The target was the enamine deaminase RidA from an unclassified Arthrobacter.

Target sequence: MKRKLEAATVGPFSAGIISDGICYLSAQGGLDPMTGDVVPGGIRAETRQAMENIAAILASGGMTLDDVLTVTCYLTDISEWPAMNEEYASHFGADQILPARTAVAVAALPLNLRIEIAATARAPR

Starting nanobody, numbered sequentially along the chain: QVQLQESGGGLVQPGGSLRLSCAASGSSISDYLMGWYRQPPGKQREWVATIQRNGATLYADSVKGRFAISRDNAKNTVYLQMNDLKPEDTAVYYCNAIRGRDSSWGQGTQVTVSS

Every structure and outcome here came from computation, and nothing was measured.

In trial 1, Y32H improved the modelled interface and became the baseline. Neither ring held a steady target contact from this CDR1 position, and binder L58 lost its packing against target A7, so the contacts did not explain the gain.

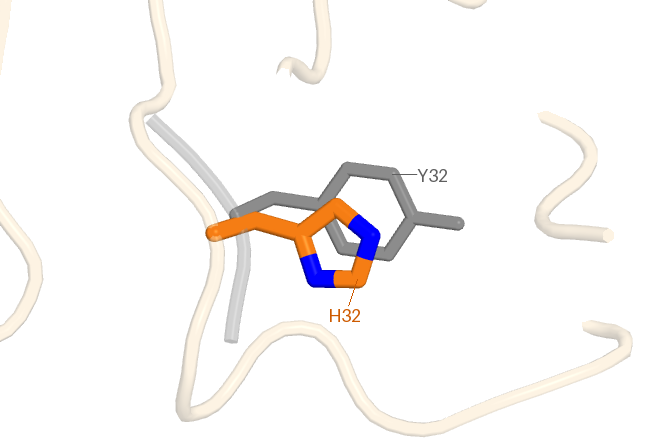
Y32H, with no target residue near enough to draw; close-ups show old side chains in gray, new ones in orange and target residues in blue. Each close-up shows one of several predicted models, with close polar atoms joined by dashes; the text goes by what most predictions agree on, which may be fewer bonds.

Trial 2 made R53Q+N54T+A56P in CDR2, and the modelled interface deteriorated. Binder R53 had formed a salt bridge with target E52, which neutral glutamine merely packed against. Position 54 moved its hydrogen bond from target Q49 to E52, and proline kept target P33 but lost M34. The missing charge pair was one plausible cause among several.

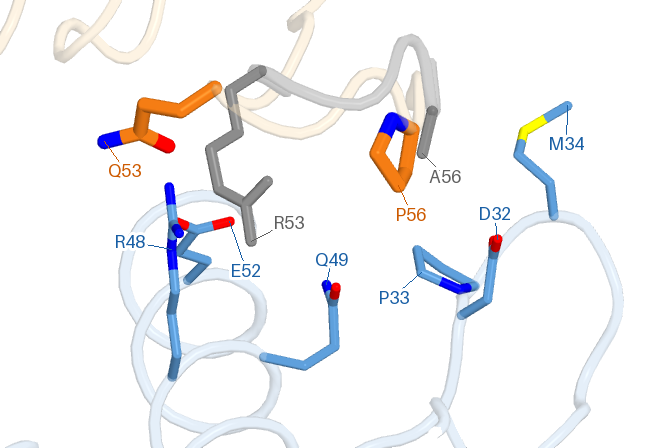
R53Q and A56P with target D32, P33, M34, R48, Q49 and E52.

D31S, in trial 3, left the modelled interface essentially unchanged. The CDR1 aspartate had formed a salt bridge with target R48, whereas serine made no lasting contact. That pair apparently contributed little, as is common when charges can be solvated by water instead.

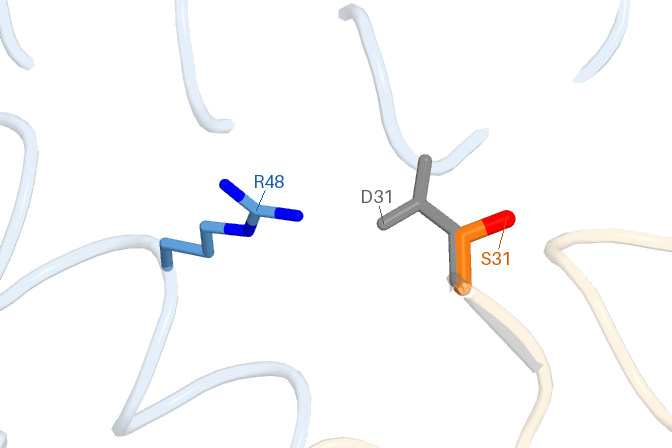
D31S with target R48.

With L33N in trial 4, the modelled interface deteriorated sharply. The CDR1 leucine had rested on the target's helical A55 and A56, and with asparagine no reliable complex was predicted. Alanine methyl groups offer an amide no hydrogen-bonding partners, which probably made it a poor substitute.

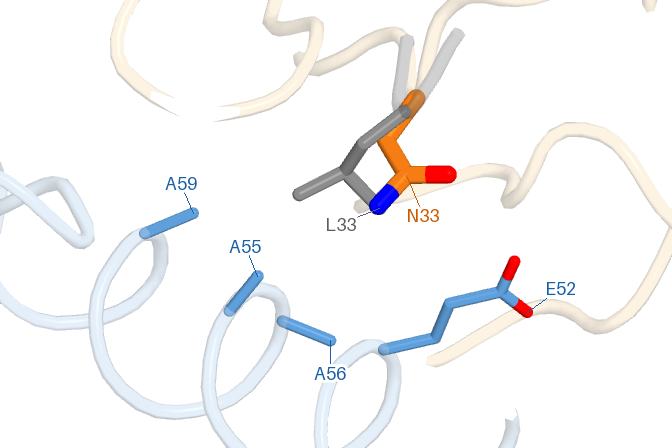
L33N with target E52, A55, A56 and A59.

Trial 5 tried L33I, and the modelled interface deteriorated. Isoleucine lay against target E52 instead of the two alanines, and new contacts elsewhere, including binder W47 on target A59, did not compensate. Since isoleucine is also hydrophobic but branches nearer the backbone, shape seemed to matter too.

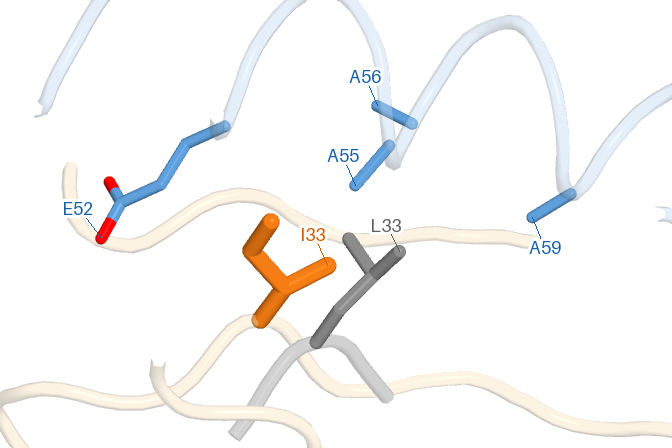
L33I with target E52, A55, A56 and A59.

L33D followed in trial 6 and brought a large deterioration of the modelled interface. The complex could no longer be placed with confidence. Burying a carboxylate where leucine had covered target A55 and A56, close to acidic E52, was likely costly.

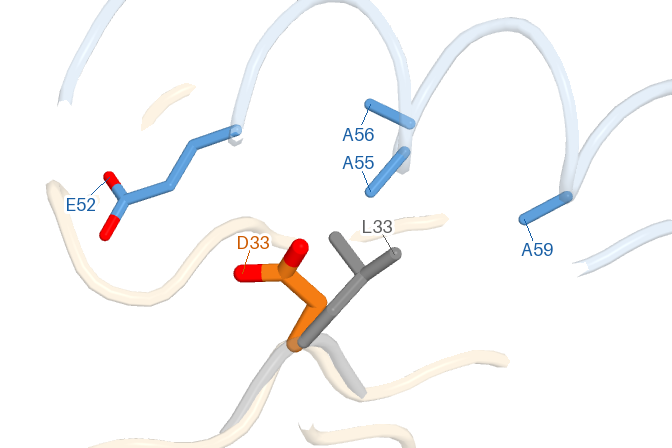
L33D, overlaid on the baseline pose, with target E52, A55, A56 and A59.

Under T50M+Q52R+R53K in trial 7, the modelled interface deteriorated. Methionine packed on target A56, A59 and S60, a patch threonine had only grazed. Arginine kept the hydrogen bond to target N53 and reached P33 but lost Q49, while lysine preserved the E52 salt bridge. Binder L33 lost target A55 and binder L58 traded target A56 for A7, so the added bulk may have displaced useful packing.

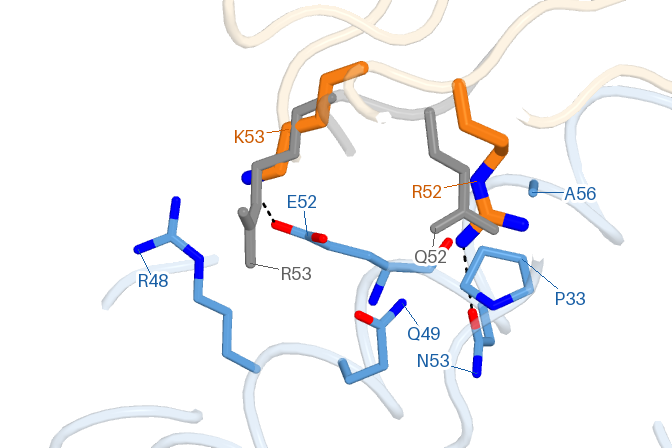
Q52R and R53K with target P33, R48, Q49, E52, N53 and A56.

Trial 8 introduced N54Y, and the modelled interface deteriorated. Asparagine had hydrogen-bonded to target Q49, but tyrosine found no steady partner, and binder R53 slipped off target R48. A compact polar side chain appeared to suit this spot better than a large ring.

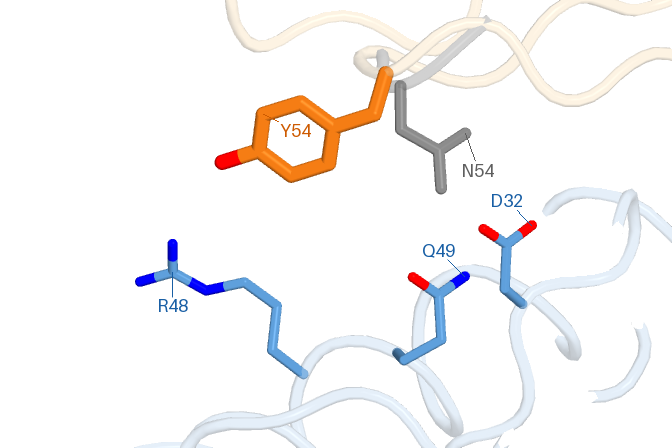
N54Y with target D32, R48 and Q49.

In trial 9, L33S+N54F+I98L made the modelled interface deteriorate markedly. Serine gave up the target's alanine pair, phenylalanine exchanged the Q49 hydrogen bond for packing on target D32, and CDR3 position 98 left target T64 to brush A55. Framework Y37 also lost its hydrogen bond to the target's A59 backbone. The result fitted earlier ones at 33 and 54, without isolating any change.

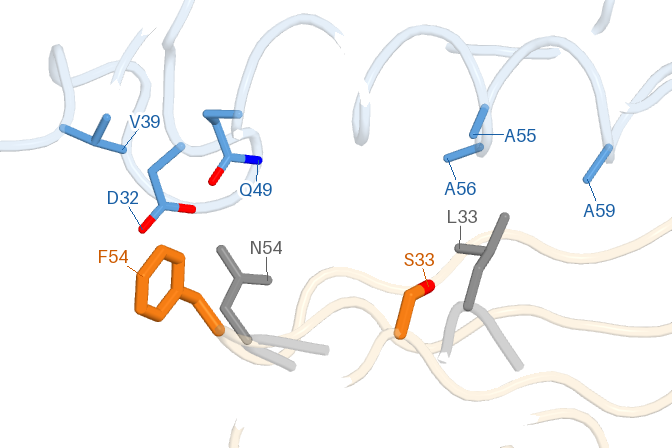
L33S and N54F with target D32, V39, Q49, A55, A56 and A59.

L33I+T57A+L58I, in trial 10, held the modelled interface about level. This time I33 reached target A55 as well as E52. Position 57 lost a faint touch on target M34, and I58 only skimmed target A7, A56 and S60, where leucine had packed on A56. The accompanying changes may have let I33 settle better than it had alone.

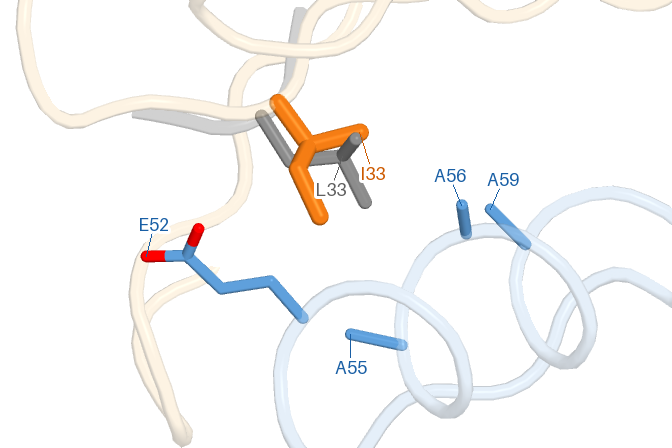
L33I with target E52, A55, A56 and A59.

Trial 11 placed G100Y in CDR3, and the modelled interface deteriorated greatly. Glycine had lain lightly against target T64, L65 and H91. Tyrosine packed on target S90 and H91 and hydrogen-bonded to the S90 backbone, so the new contacts did not explain the loss. The loop may have needed glycine's small size or flexibility.

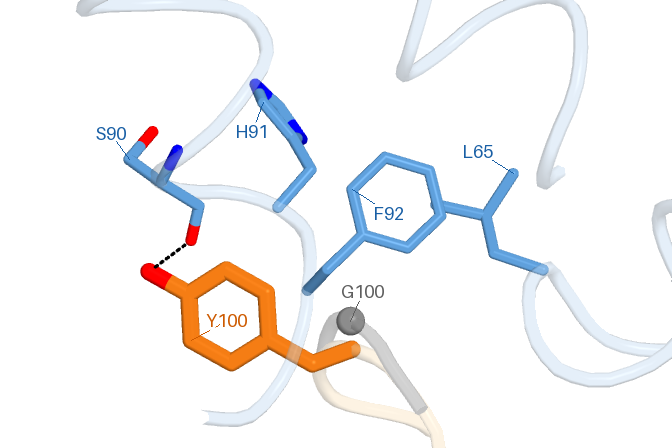
G100Y with target L65, S90, H91 and F92.

After D31G+L58R+G100S in trial 12, the modelled interface deteriorated steeply. The salt bridge to target R48 disappeared, arginine scarcely met target A56 and I57, and serine had no stable contact. Binder Y37 and Q52 lost their hydrogen bonds to target A59 and Q49. Because D31S had been tolerated, the changes at 58 and 100 were the likelier causes.

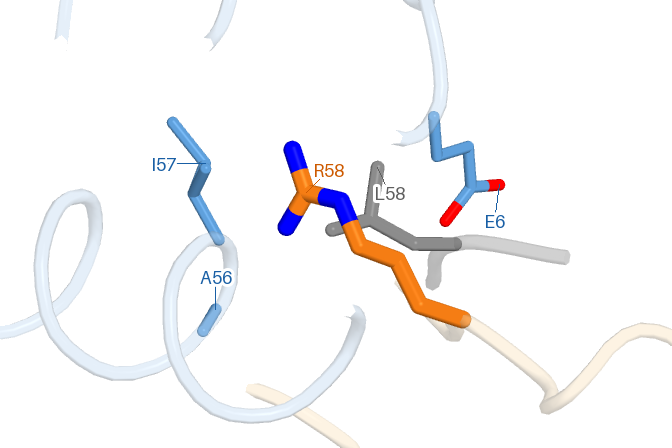
L58R with target E6, A56 and I57.

R101K in trial 13 made no appreciable difference to the modelled interface. Lysine retained the CDR3 packing on target D66 and Q96, though not D95. Either long, positive side chain seemed adequate beside this acidic patch.

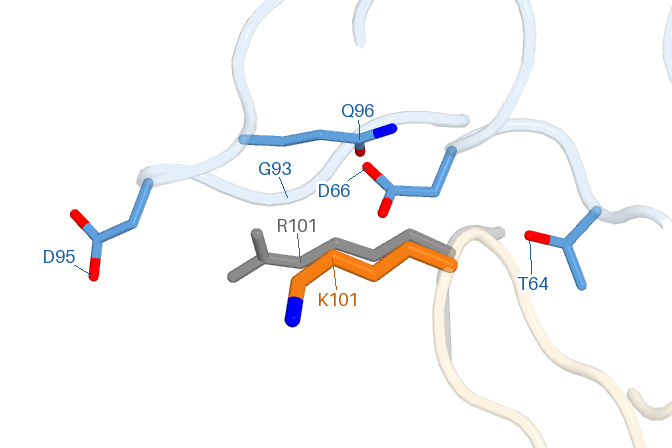
R101K with target T64, D66, G93, D95 and Q96.

Trial 14 combined S28T+Q52M+S103A, and the modelled interface improved, making this the new baseline. Glutamine had hydrogen-bonded to target Q49 and N53 and packed on A56. Methionine, flexible and nonpolar, instead nestled among target P33, E52, N53 and A56. Binder N54 now hydrogen-bonded to target D32 and packed on M34, and binder L58 regained target A7. Position 28 still had no steady contact and 103 still only grazed target T64, so Q52M was the likeliest contributor, though it was never tested alone.

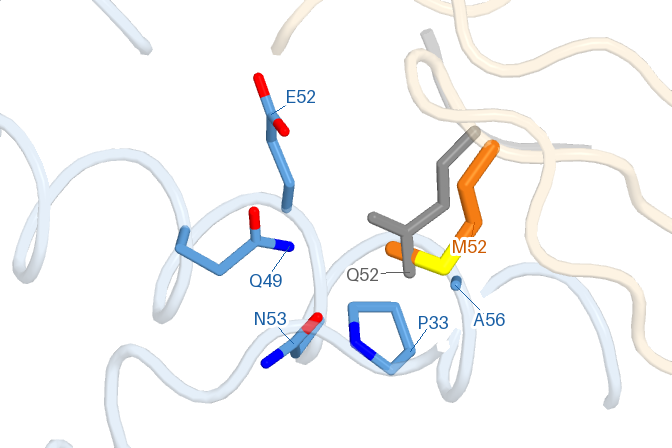
Q52M with target P33, Q49, E52, N53 and A56.

With G55R+L58Y+Y59F in trial 15, the modelled interface deteriorated severely. No dependable binding mode emerged. Binder L58 had packed on target A7 and A56, while G55 and Y59 had lightly touched target M34 and E6. Larger side chains at 55 and 58 may have crowded CDR2.

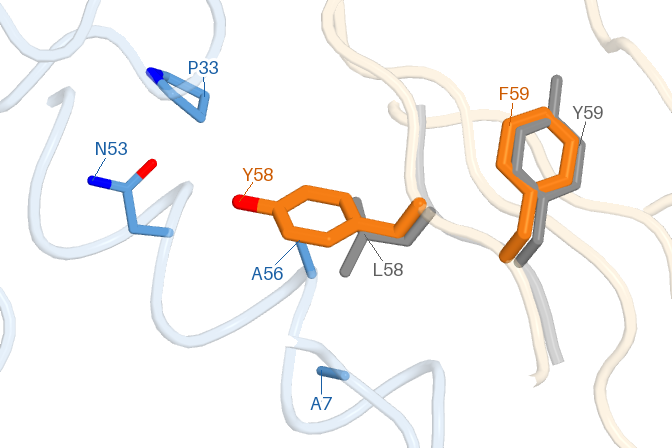
L58Y and Y59F with target A7, P33, N53 and A56.

Trial 16 brought A56F+G100T+R101S, and the modelled interface deteriorated. Phenylalanine packed on target P33 just as alanine had, and threonine made only glancing contacts. Serine kept target D66 but lost Q96 and the backbone hydrogen bond to T64. A weaker hold by CDR3 was a possible cause.

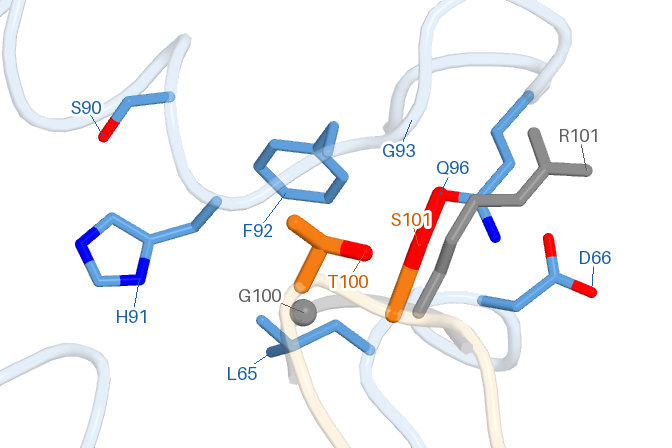
G100T and R101S with target L65, D66, S90, H91, F92, G93 and Q96.

R53W+N54H+L58I, in trial 17, caused a major deterioration of the modelled interface. The nanobody's placement became uncertain. Rings had replaced the side chains that formed the salt bridge to target E52 and the hydrogen bond to target D32. These were stronger suspects than L58I, which had been tolerated in trial 10.

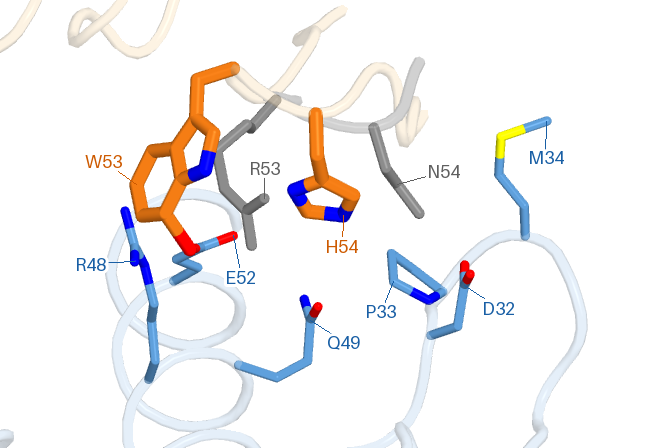
R53W and N54H with target D32, P33, M34, R48, Q49 and E52.

Trial 18 applied L33I to the newer baseline, and the modelled interface deteriorated heavily. Isoleucine kept target A55 but lost A56. Although binder A56 gained target M34, binder M52, N54 and L58 lost their packing on target N53, M34 and A7, respectively. The fit of CDR2 thus seemed to depend on leucine's shape.

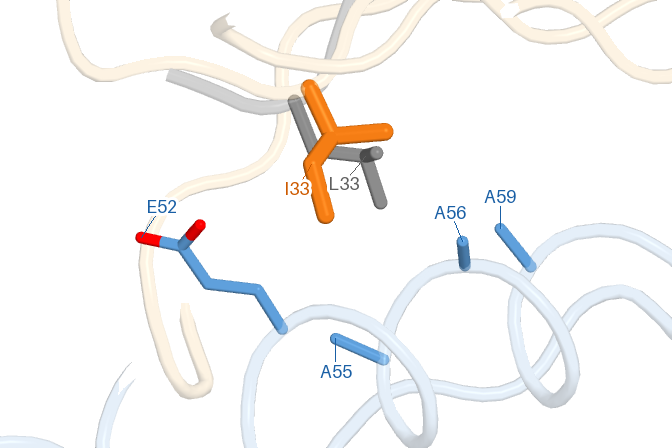
L33I with target E52, A55, A56 and A59.

In trial 19, M52S+R53Y+G100S made the modelled interface deteriorate drastically. The prediction gave no trustworthy arrangement of the two proteins. Serine was probably too short to fill methionine's place between target P33 and the helix, tyrosine could not form the E52 salt bridge, and position 100 lost its glycine. Their separate effects were unknown.

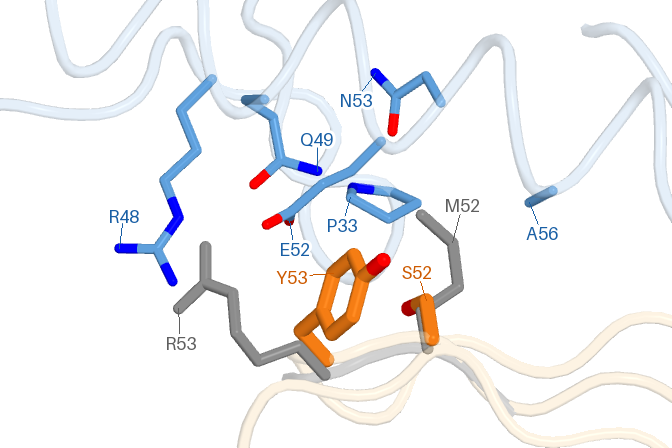
M52S and R53Y, overlaid on the baseline pose, with target P33, R48, Q49, E52, N53 and A56.

The best design was that of trial 14, carrying S28T+Y32H+Q52M+S103A. Its modelled interface was confidently predicted and greatly improved over the start.

Final sequence: QVQLQESGGGLVQPGGSLRLSCAASGSTISDHLMGWYRQPPGKQREWVATIMRNGATLYADSVKGRFAISRDNAKNTVYLQMNDLKPEDTAVYYCNAIRGRDASWGQGTQVTVSS

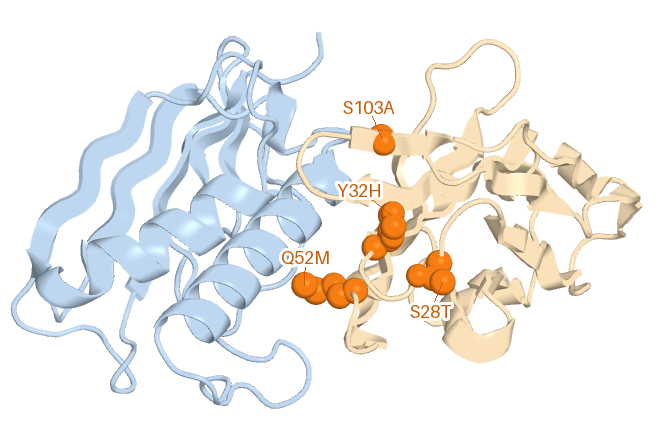
The final complex, with the target in pale blue, the binder in pale orange and side chains that differ from the start as orange spheres.

Overall, the predictions favored close nonpolar packing on the target helix around A55 and A56. Leucine at binder position 33 had the clearest support, joined by methionine at 52, which also reached target P33, and leucine at 58, on target A7 and A56. Around this core they favored a positive side chain at 53 for target E52, a small polar asparagine at 54 for target D32, glycine at 100, and arginine or lysine at 101 beside target D66 and Q96. Framework Y37, W47 and D61 contacted target A59, S60 and E6 but were never varied, and the salt bridge from binder D31 appeared dispensable.

The predictions argued against polar or charged residues at 33, and usually against isoleucine there. Every design with an aromatic ring at 53 or 54, a larger residue at 58 or any replacement of G100 also fared worse, although most of those changes came in combination.